# Side-chain substitutions in a minibinder against a Lactococcus prophage protein

Arginine makes a complicated binding surface: its charged tip pairs with carboxylates, while its hydrocarbon stem can pack against nonpolar groups. The site considered here, on a putative prophage protein from Lactococcus, intersperses arginines with hydrophobic residues along a β-strand, so a binder must accommodate charge, nonpolar surface and backbone hydrogen bonding together.

Target sequence: MEMKQIPDYPNYAVTKDGRVWSYNRNKFIKLRVSKENSVIVNLSFEGIRFRRNVARLVFIAFKGYEPEIVRHKDNNPTNNCLKNLEGISKEEHLKRLGNASNFKNQKRRKMIKLNPETGGKEVVVYLISQLNTIVL

Starting 63-residue minibinder: SIEDLDVEIDVDDDYGGQNIYVKLKDKNGKVLAEVKQFISPYDDPIETARQIAKDLLEQYLNQ

Structure prediction before any mutation:
Amino acid sequence: MEMKQIPDYPNYAVTKDGRVWSYNRNKFIKLRVSKENSVIVNLSFEGIRFRRNVARLVFIAFKGYEPEIVRHKDNNPTNNCLKNLEGISKEEHLKRLGNASNFKNQKRRKMIKLNPETGGKEVVVYLISQLNTIVL
Amino acid sequence: SIEDLDVEIDVDDDYGGQNIYVKLKDKNGKVLAEVKQFISPYDDPIETARQIAKDLLEQYLNQ
């Protein structure tokens, strides 16, 4: 599978399917799932430790530009295949959040009353949906 | 003493940008000072982190 060097991280490359290669270690390095369900990787460069979003690295390496937001088309944040990634503007992202918040009447059955805080280990579809009008 | 100080820099992706964490530590790993700063995707994280570290060290040594 084709690998591309990650811009600004010359010791590292990514694959189209979301794996990260280290040239110094000559292997694919371990990925982790963050509390927010994003796939992250630790990179070292210039004496700095970077915890980078893998979706973002795959997008930048293969698309060649810095997007404002990287979105997963299937809404699965662990699916970092290039074909599943889309660069969108901040404005488009806010619009999608607003559209999702339009489920607020339907979502009060789904989200707010039944989602005890569990420390961020779960995927919580918790939209900022006109909180001033929601009664707990 | 400067020789007994270590500067630790971490840059974490977050929603809409990155968080830069700079910690000044003694030789035993005790955190003497720290700064957290959020930057946009359009900012240079390496240059920004180095400037934060320089400023933090200067502030610490001048107290």

All structures and binding effects below, however plausible, are computed rather than measured.

Initially, the binder's first strand pairs with target residues 49–51, and its first helix lies against the target's Phe45, Glu46, Ile48 and Phe50. Each mutant derives from, and is compared with, the best design so far, the incumbent. Residues belong to the binder unless assigned to the target.

## Mutant 1

Asp12→Tyr replaces a first-strand salt bridge to target Arg51. In the following loop, Tyr15→Arg replaces a ring touching target Ile69 and His93, and Gly16→Glu alters a residue without steady contacts. The combination is predicted to destabilize the complex. No reliable pose emerges; losing the salt bridge or the glycine's flexibility may contribute.

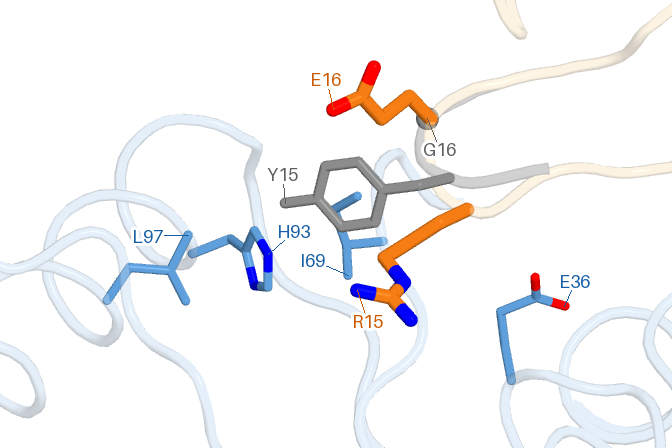
Tyr15→Arg and Gly16→Glu overlaid on the incumbent's pose near target Ile69 and His93, with old side chains gray, new ones orange and target residues blue. Here and below, any dashes link polar atoms that lie close in one sampled model; the text follows the consensus of the predictions, so the two can differ.

## Mutant 2

Glu8→Asp, Asp10→Met and Asp12→Glu alter first-strand acids that form salt bridges with target Arg49, both Arg49 and Arg51, and Arg51, respectively. The calculation strongly favors this mutant, which becomes the incumbent. In a shifted pose, Asp8 and Glu12 retain their salt bridges, while Met10 packs against both arginines. Methionine plausibly covers their stems while the flanking acids satisfy their tips, although no substitution is tested alone.

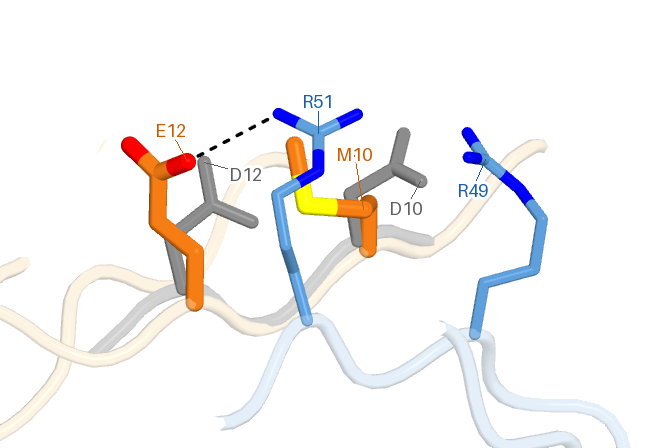
Asp10→Met and Asp12→Glu in the new pose, with target Arg49 and Arg51.

## Mutant 3

Val11→Ala shrinks a strand residue that packs against target Phe50. Asp13→Glu lengthens one that forms a salt bridge with target Arg52 and hydrogen-bonds to the backbone of target Asn53. Gln37→Asp lies in the third strand, without steady contacts. Together they are predicted to be highly deleterious, leaving the pose uncertain. Alanine probably covers the phenylalanine poorly, and glutamate may overreach aspartate's partners.

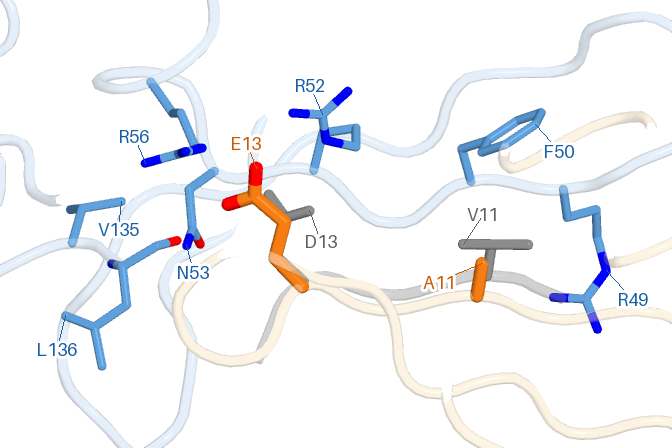
Val11→Ala and Asp13→Glu overlaid near target Phe50, Arg52 and Asn53.

## Mutant 4

Val11→Asp changes the residue that touches target Phe50 and pairs through its backbone with target Arg49 and Arg51. Arg50→Asn removes the helix's salt bridge to target Glu46. Severe destabilization is predicted, and no dependable pose is found. A carboxylate likely suits neither the hydrophobic patch nor the strand conformation, and asparagine cannot replace the ion pair.

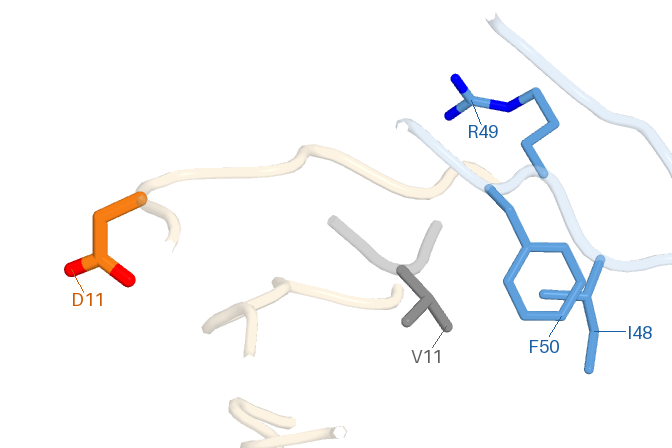
Val11→Asp overlaid near target Ile48, Arg49 and Phe50.

## Mutant 5

Met10→Arg replaces the side chain lying against target Arg49 and Arg51, and Tyr15→Leu replaces a ring that now only grazes target His93. The pair is strongly disfavored by the calculation. As the pose shifts, Leu15 reaches target Ile69 and Arg50 gains a hydrogen bond to the backbone of target Glu46. However, Arg10 sits close to target Arg49, and repulsion probably outweighs these gains.

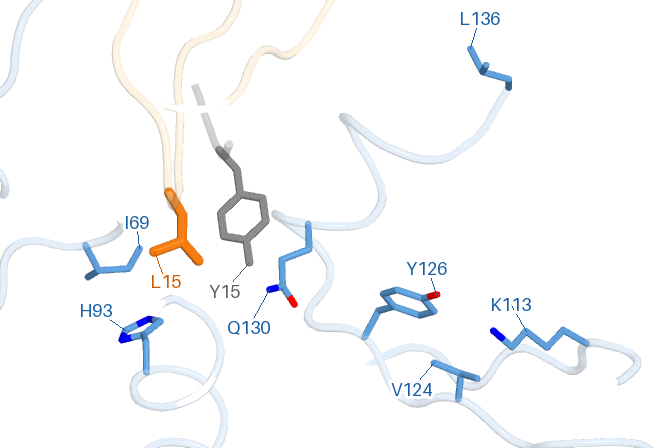
Tyr15→Leu, with target residues including Ile69 and His93.

## Mutant 6

Met10→Asp restores an acid in place of the methionine on target Arg49 and Arg51, while Val11→Lys replaces the contact with target Phe50. The complex is predicted to be greatly destabilized, with no trustworthy pose. Since the starting design accommodates Asp10, suspicion falls more on lysine, which would bring charge to a nonpolar patch beside an already cationic strand.

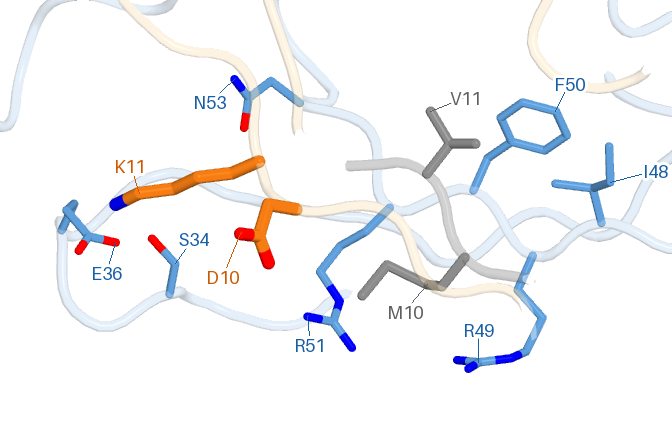
Met10→Asp and Val11→Lys overlaid near target Arg49, Phe50 and Arg51.

## Mutant 7

Ile9→Leu alters a strand residue that packs against target Ile48 and pairs with the backbone of target Arg49. Tyr15→Arg changes the marginal contact with target His93, and Arg50→Lys the salt-bridge partner of target Glu46. The calculation heavily disfavors the set and cannot place the binder reliably. Leucine lacks isoleucine's strand-favoring β-branch, and lysine offers fewer hydrogen bonds than arginine, but neither is separable from the loop change.

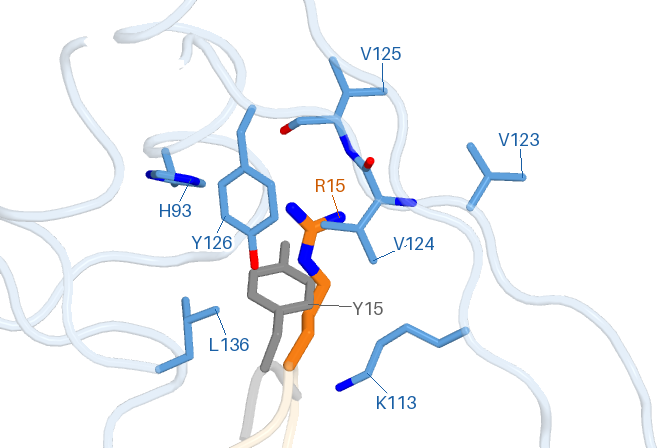
Tyr15→Arg overlaid near target residues including His93, Lys113 and Leu136.

## Mutant 8

Gln18→Leu changes a second-strand residue that brushes target Tyr9 and Arg52; Glu47→Lys reverses a helix charge with no steady target partner. These substitutions are predicted to be beneficial and are carried forward. The pose adjusts and Leu18 packs against target Arg52, perhaps exploiting its stem. Lys47 also makes no steady contact, so any contribution from it is presumably indirect.

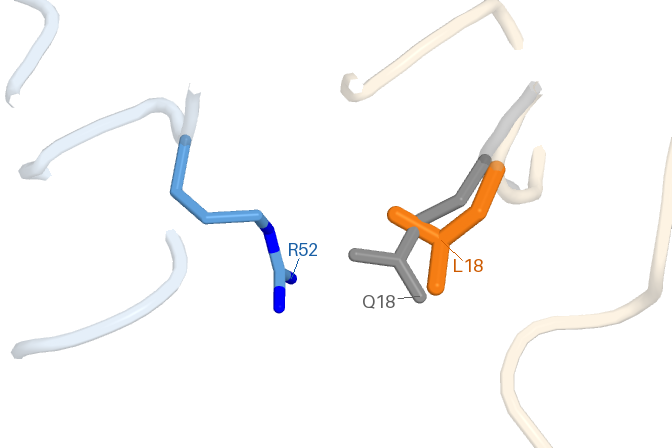
Gln18→Leu in the new pose, with target Arg52.

## Mutant 9

Asp14→Ala removes a loop hydrogen bond to target Gln106, and Pro45→Val replaces a helix residue resting on target Phe50. The mutant is predicted to stabilize the complex and becomes the incumbent. In the shifted pose, Val45 still packs against target Phe50, Ile46 no longer does, and Ala14 skims target Leu136. Valine may fit the ring better, but the contacts do not clearly explain the gain.

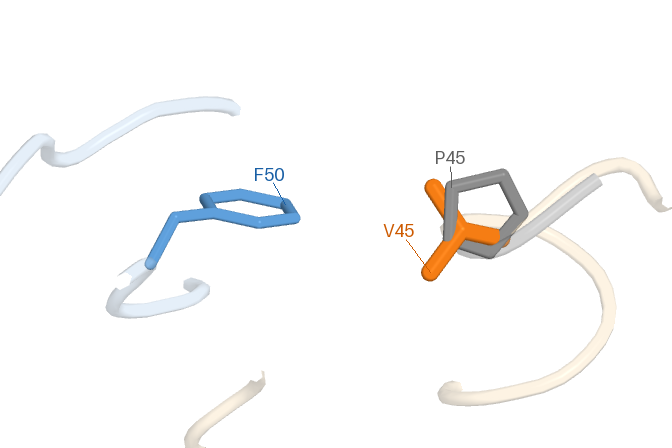
Pro45→Val in the new pose, with target Phe50.

## Mutant 10

Glu12→Leu removes the salt bridge to target Arg51, Tyr42→Pro replaces a loop residue packed against target Glu66, and Ala49→Leu enlarges a helix residue just touching target Ile48. A strongly deleterious effect is predicted, and the pose is unresolved. The lost ion pair, a constrained loop and crowding beside the helix are all possible causes.

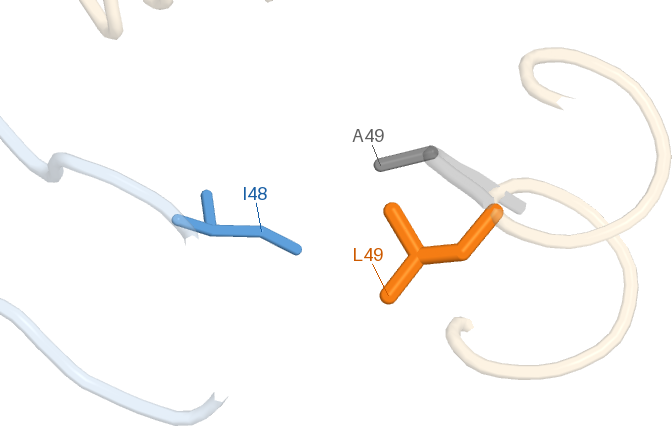
Ala49→Leu overlaid near target Ile48.

## Mutant 11

Asp8→Trp replaces the salt bridge to target Arg49, and Leu18→Asn the packing against target Arg52. This pairing is predicted to destabilize the complex substantially. Trp8 lies against target Arg49, but Asn18 has no steady partner. The pose shifts: Ile46 regains target Phe50 while Val45 loses it, and packing lapses between Asp13 and target Asn53 and between Pro41 and target Glu66. Aromatic packing apparently cannot offset these losses and the missing ion pair.

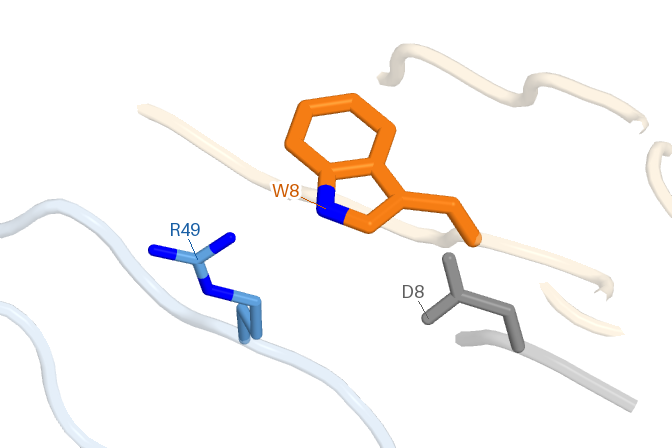
Asp8→Trp, with target Arg49.

## Mutant 12

Asp13→Ile replaces the acid engaging target Arg52 and Asn53. Ile46→Ser truncates the helix residue nestled against target Phe45, Glu46 and Ile48. The calculation strongly disfavors the result and yields no credible pose. The substitutions likely remove a polar anchor and a hydrophobic one at once, and either could suffice.

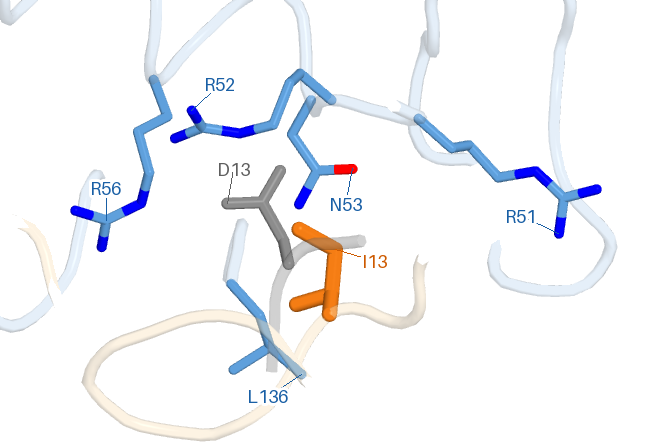
Asp13→Ile overlaid near target Arg51, Arg52 and Asn53.

## Mutant 13

Met10→Glu replaces the packing against target Arg49 and Arg51, while Tyr15→Lys replaces a ring now lying against target Lys90 and Leu136. The prediction is sharply deleterious, with no well-defined pose. Position 10 may be better served by nonpolar packing than by another acid, and Lys15 could be repelled by target Lys90.

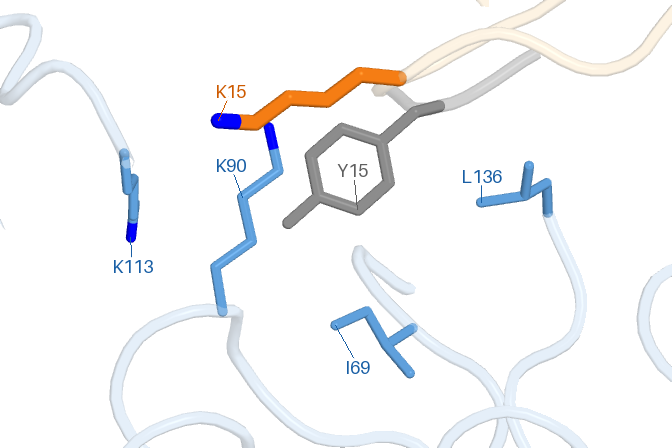
Tyr15→Lys overlaid near target Ile69, Lys90 and Leu136.

## Mutant 14

Tyr15→Pro removes the ring touching target Lys90 and Leu136, and Tyr42→Phe removes the hydroxyl from the ring on target Glu66. The net effect is predicted to be neutral, and the incumbent stays. Phe42 keeps its contact in a shifted pose, whereas Pro15 has no steady partner. Tyr15's contacts and Tyr42's hydroxyl thus seem dispensable, although proline could compensate by stiffening the loop.

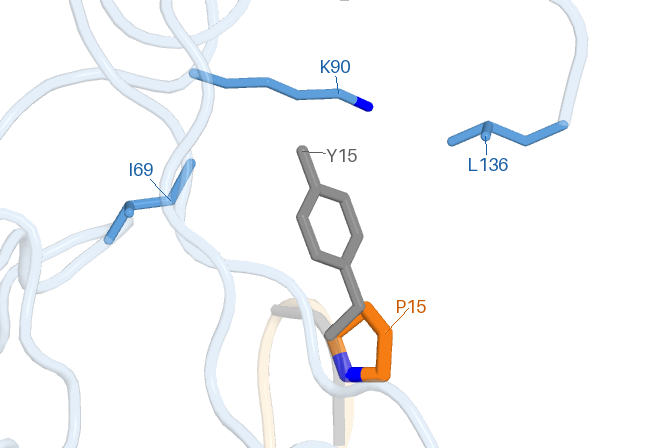
Tyr15→Pro, with target Ile69, Lys90 and Leu136.

## Mutant 15

Leu18→Val shortens the side chain on target Arg52, and Tyr42→Met replaces the ring on target Glu66. Marked destabilization is predicted. The binder adopts a different pose in which neither new residue steadily touches the target. Leucine's reach, an aromatic ring at position 42, or both may help hold the incumbent's orientation.

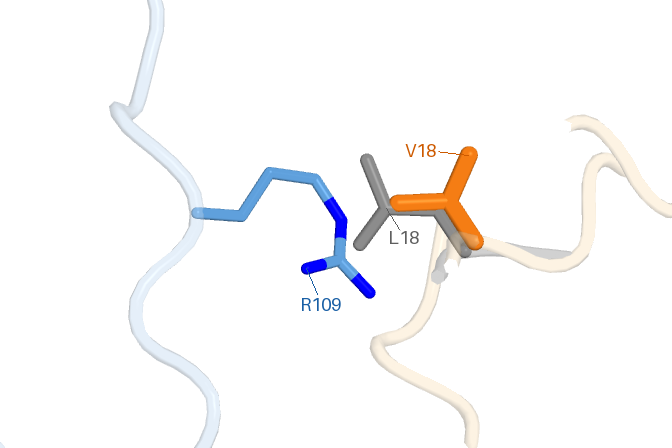
Leu18→Val in the new pose, with target Arg109.

## Mutant 16

Asp8→Tyr replaces the acid paired with target Arg49. In the helix, Ile46→Tyr enlarges the contact with target Phe45, Glu46 and Ile48, and Ala49→Arg enlarges a residue grazing target Ile48. The trio is heavily disfavored by the calculation, which finds no convincing pose. Bulkier helix residues may push the binder away, compounding the lost salt bridge.

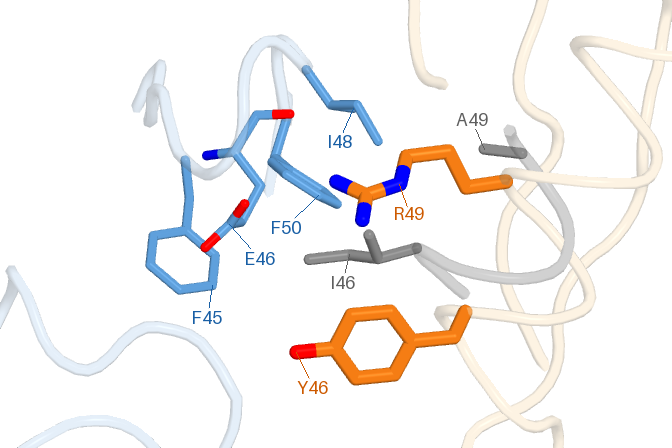
Ile46→Tyr and Ala49→Arg overlaid near target Phe45, Glu46, Ile48 and Phe50.

## Mutant 17

Ile9→Thr and Asp13→Pro alter strand residues whose backbones pair with target Arg49 and Arg51, respectively; Tyr15→Leu replaces the ring on target Lys90 and Leu136. These changes are predicted to be very deleterious. The binder sits differently, with Thr9 pairing to the backbone of target Arg108, and Pro13 and Leu15 lacking steady contacts. Proline has neither a backbone NH nor a carboxylate, which plausibly undoes the original strand pairing.

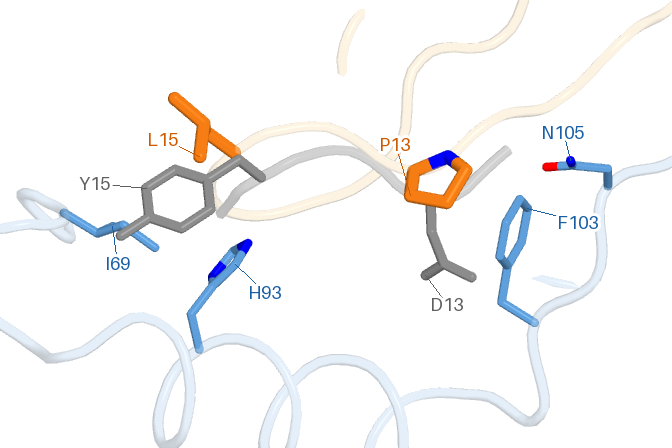
Asp13→Pro and Tyr15→Leu in the new pose, with target Ile69, His93, Phe103 and Asn105.

## Mutant 18

Tyr15→Thr shortens the loop residue touching target Lys90 and Leu136, and Val45→Leu extends the helix residue on target Phe50. The calculation strongly disfavors the pair, and the pose is indeterminate. Because mutant 14 tolerates losing Tyr15's contacts, crowding by Leu45 is a reasonable suspect, though threonine could also disturb the loop.

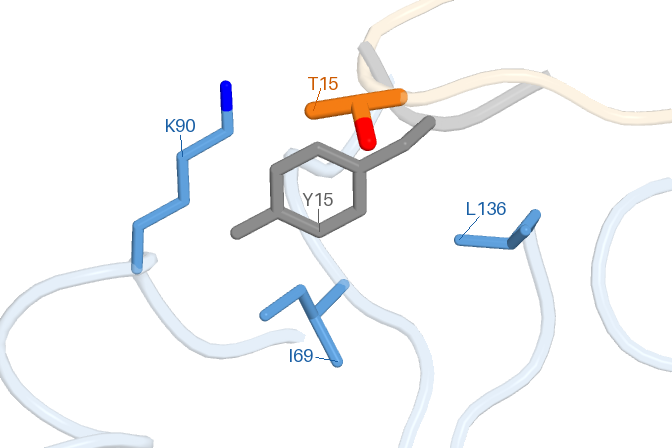
Tyr15→Thr overlaid near target Ile69, Lys90 and Leu136.

## What the predictions favor

The best design is mutant 9, carrying Glu8→Asp, Asp10→Met, Asp12→Glu, Asp14→Ala, Gln18→Leu, Pro45→Val and Glu47→Lys. Its interface is confidently modelled, and it is predicted to form a far more stable complex than the starting design.

Final sequence: SIEDLDVDIMVEDAYGGLNIYVKLKDKNGKVLAEVKQFISPYDDVIKTARQIAKDLLEQYLNQ

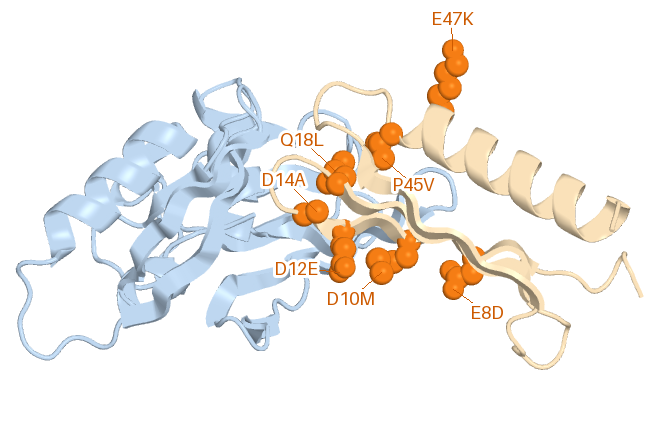
The final complex, with the target pale blue, the binder pale orange and side chains differing from the start as orange spheres.

Because substitutions always come in groups, individual preferences remain inferences. The predictions favor a binder strand that pairs with the target's backbone through positions 9, 11 and 13. Its acids meet the arginines: Asp8 with target Arg49, Glu12 with target Arg51, and Asp13 with target Arg52. Nonpolar Met10 and Leu18 pack against those same arginines.

The target's hydrophobic patch of Phe45, Ile48 and Phe50 appears to suit compact aliphatic residues: Ile9, Val11, Val45 and Ile46, with a small Ala49 alongside. At the edges, the favored arrangement keeps Arg50 against target Glu46 and an aromatic ring at position 42 against target Glu66. Tyr15's contacts seem optional, although proline is its only replacement in a mutant that holds level.

The calculations argue against charge at position 11, positive charge at position 10, losing the acids at 8, 12 or 13, proline in the pairing strand, shortening Leu18, and bulkier residues on the contacting face of the helix.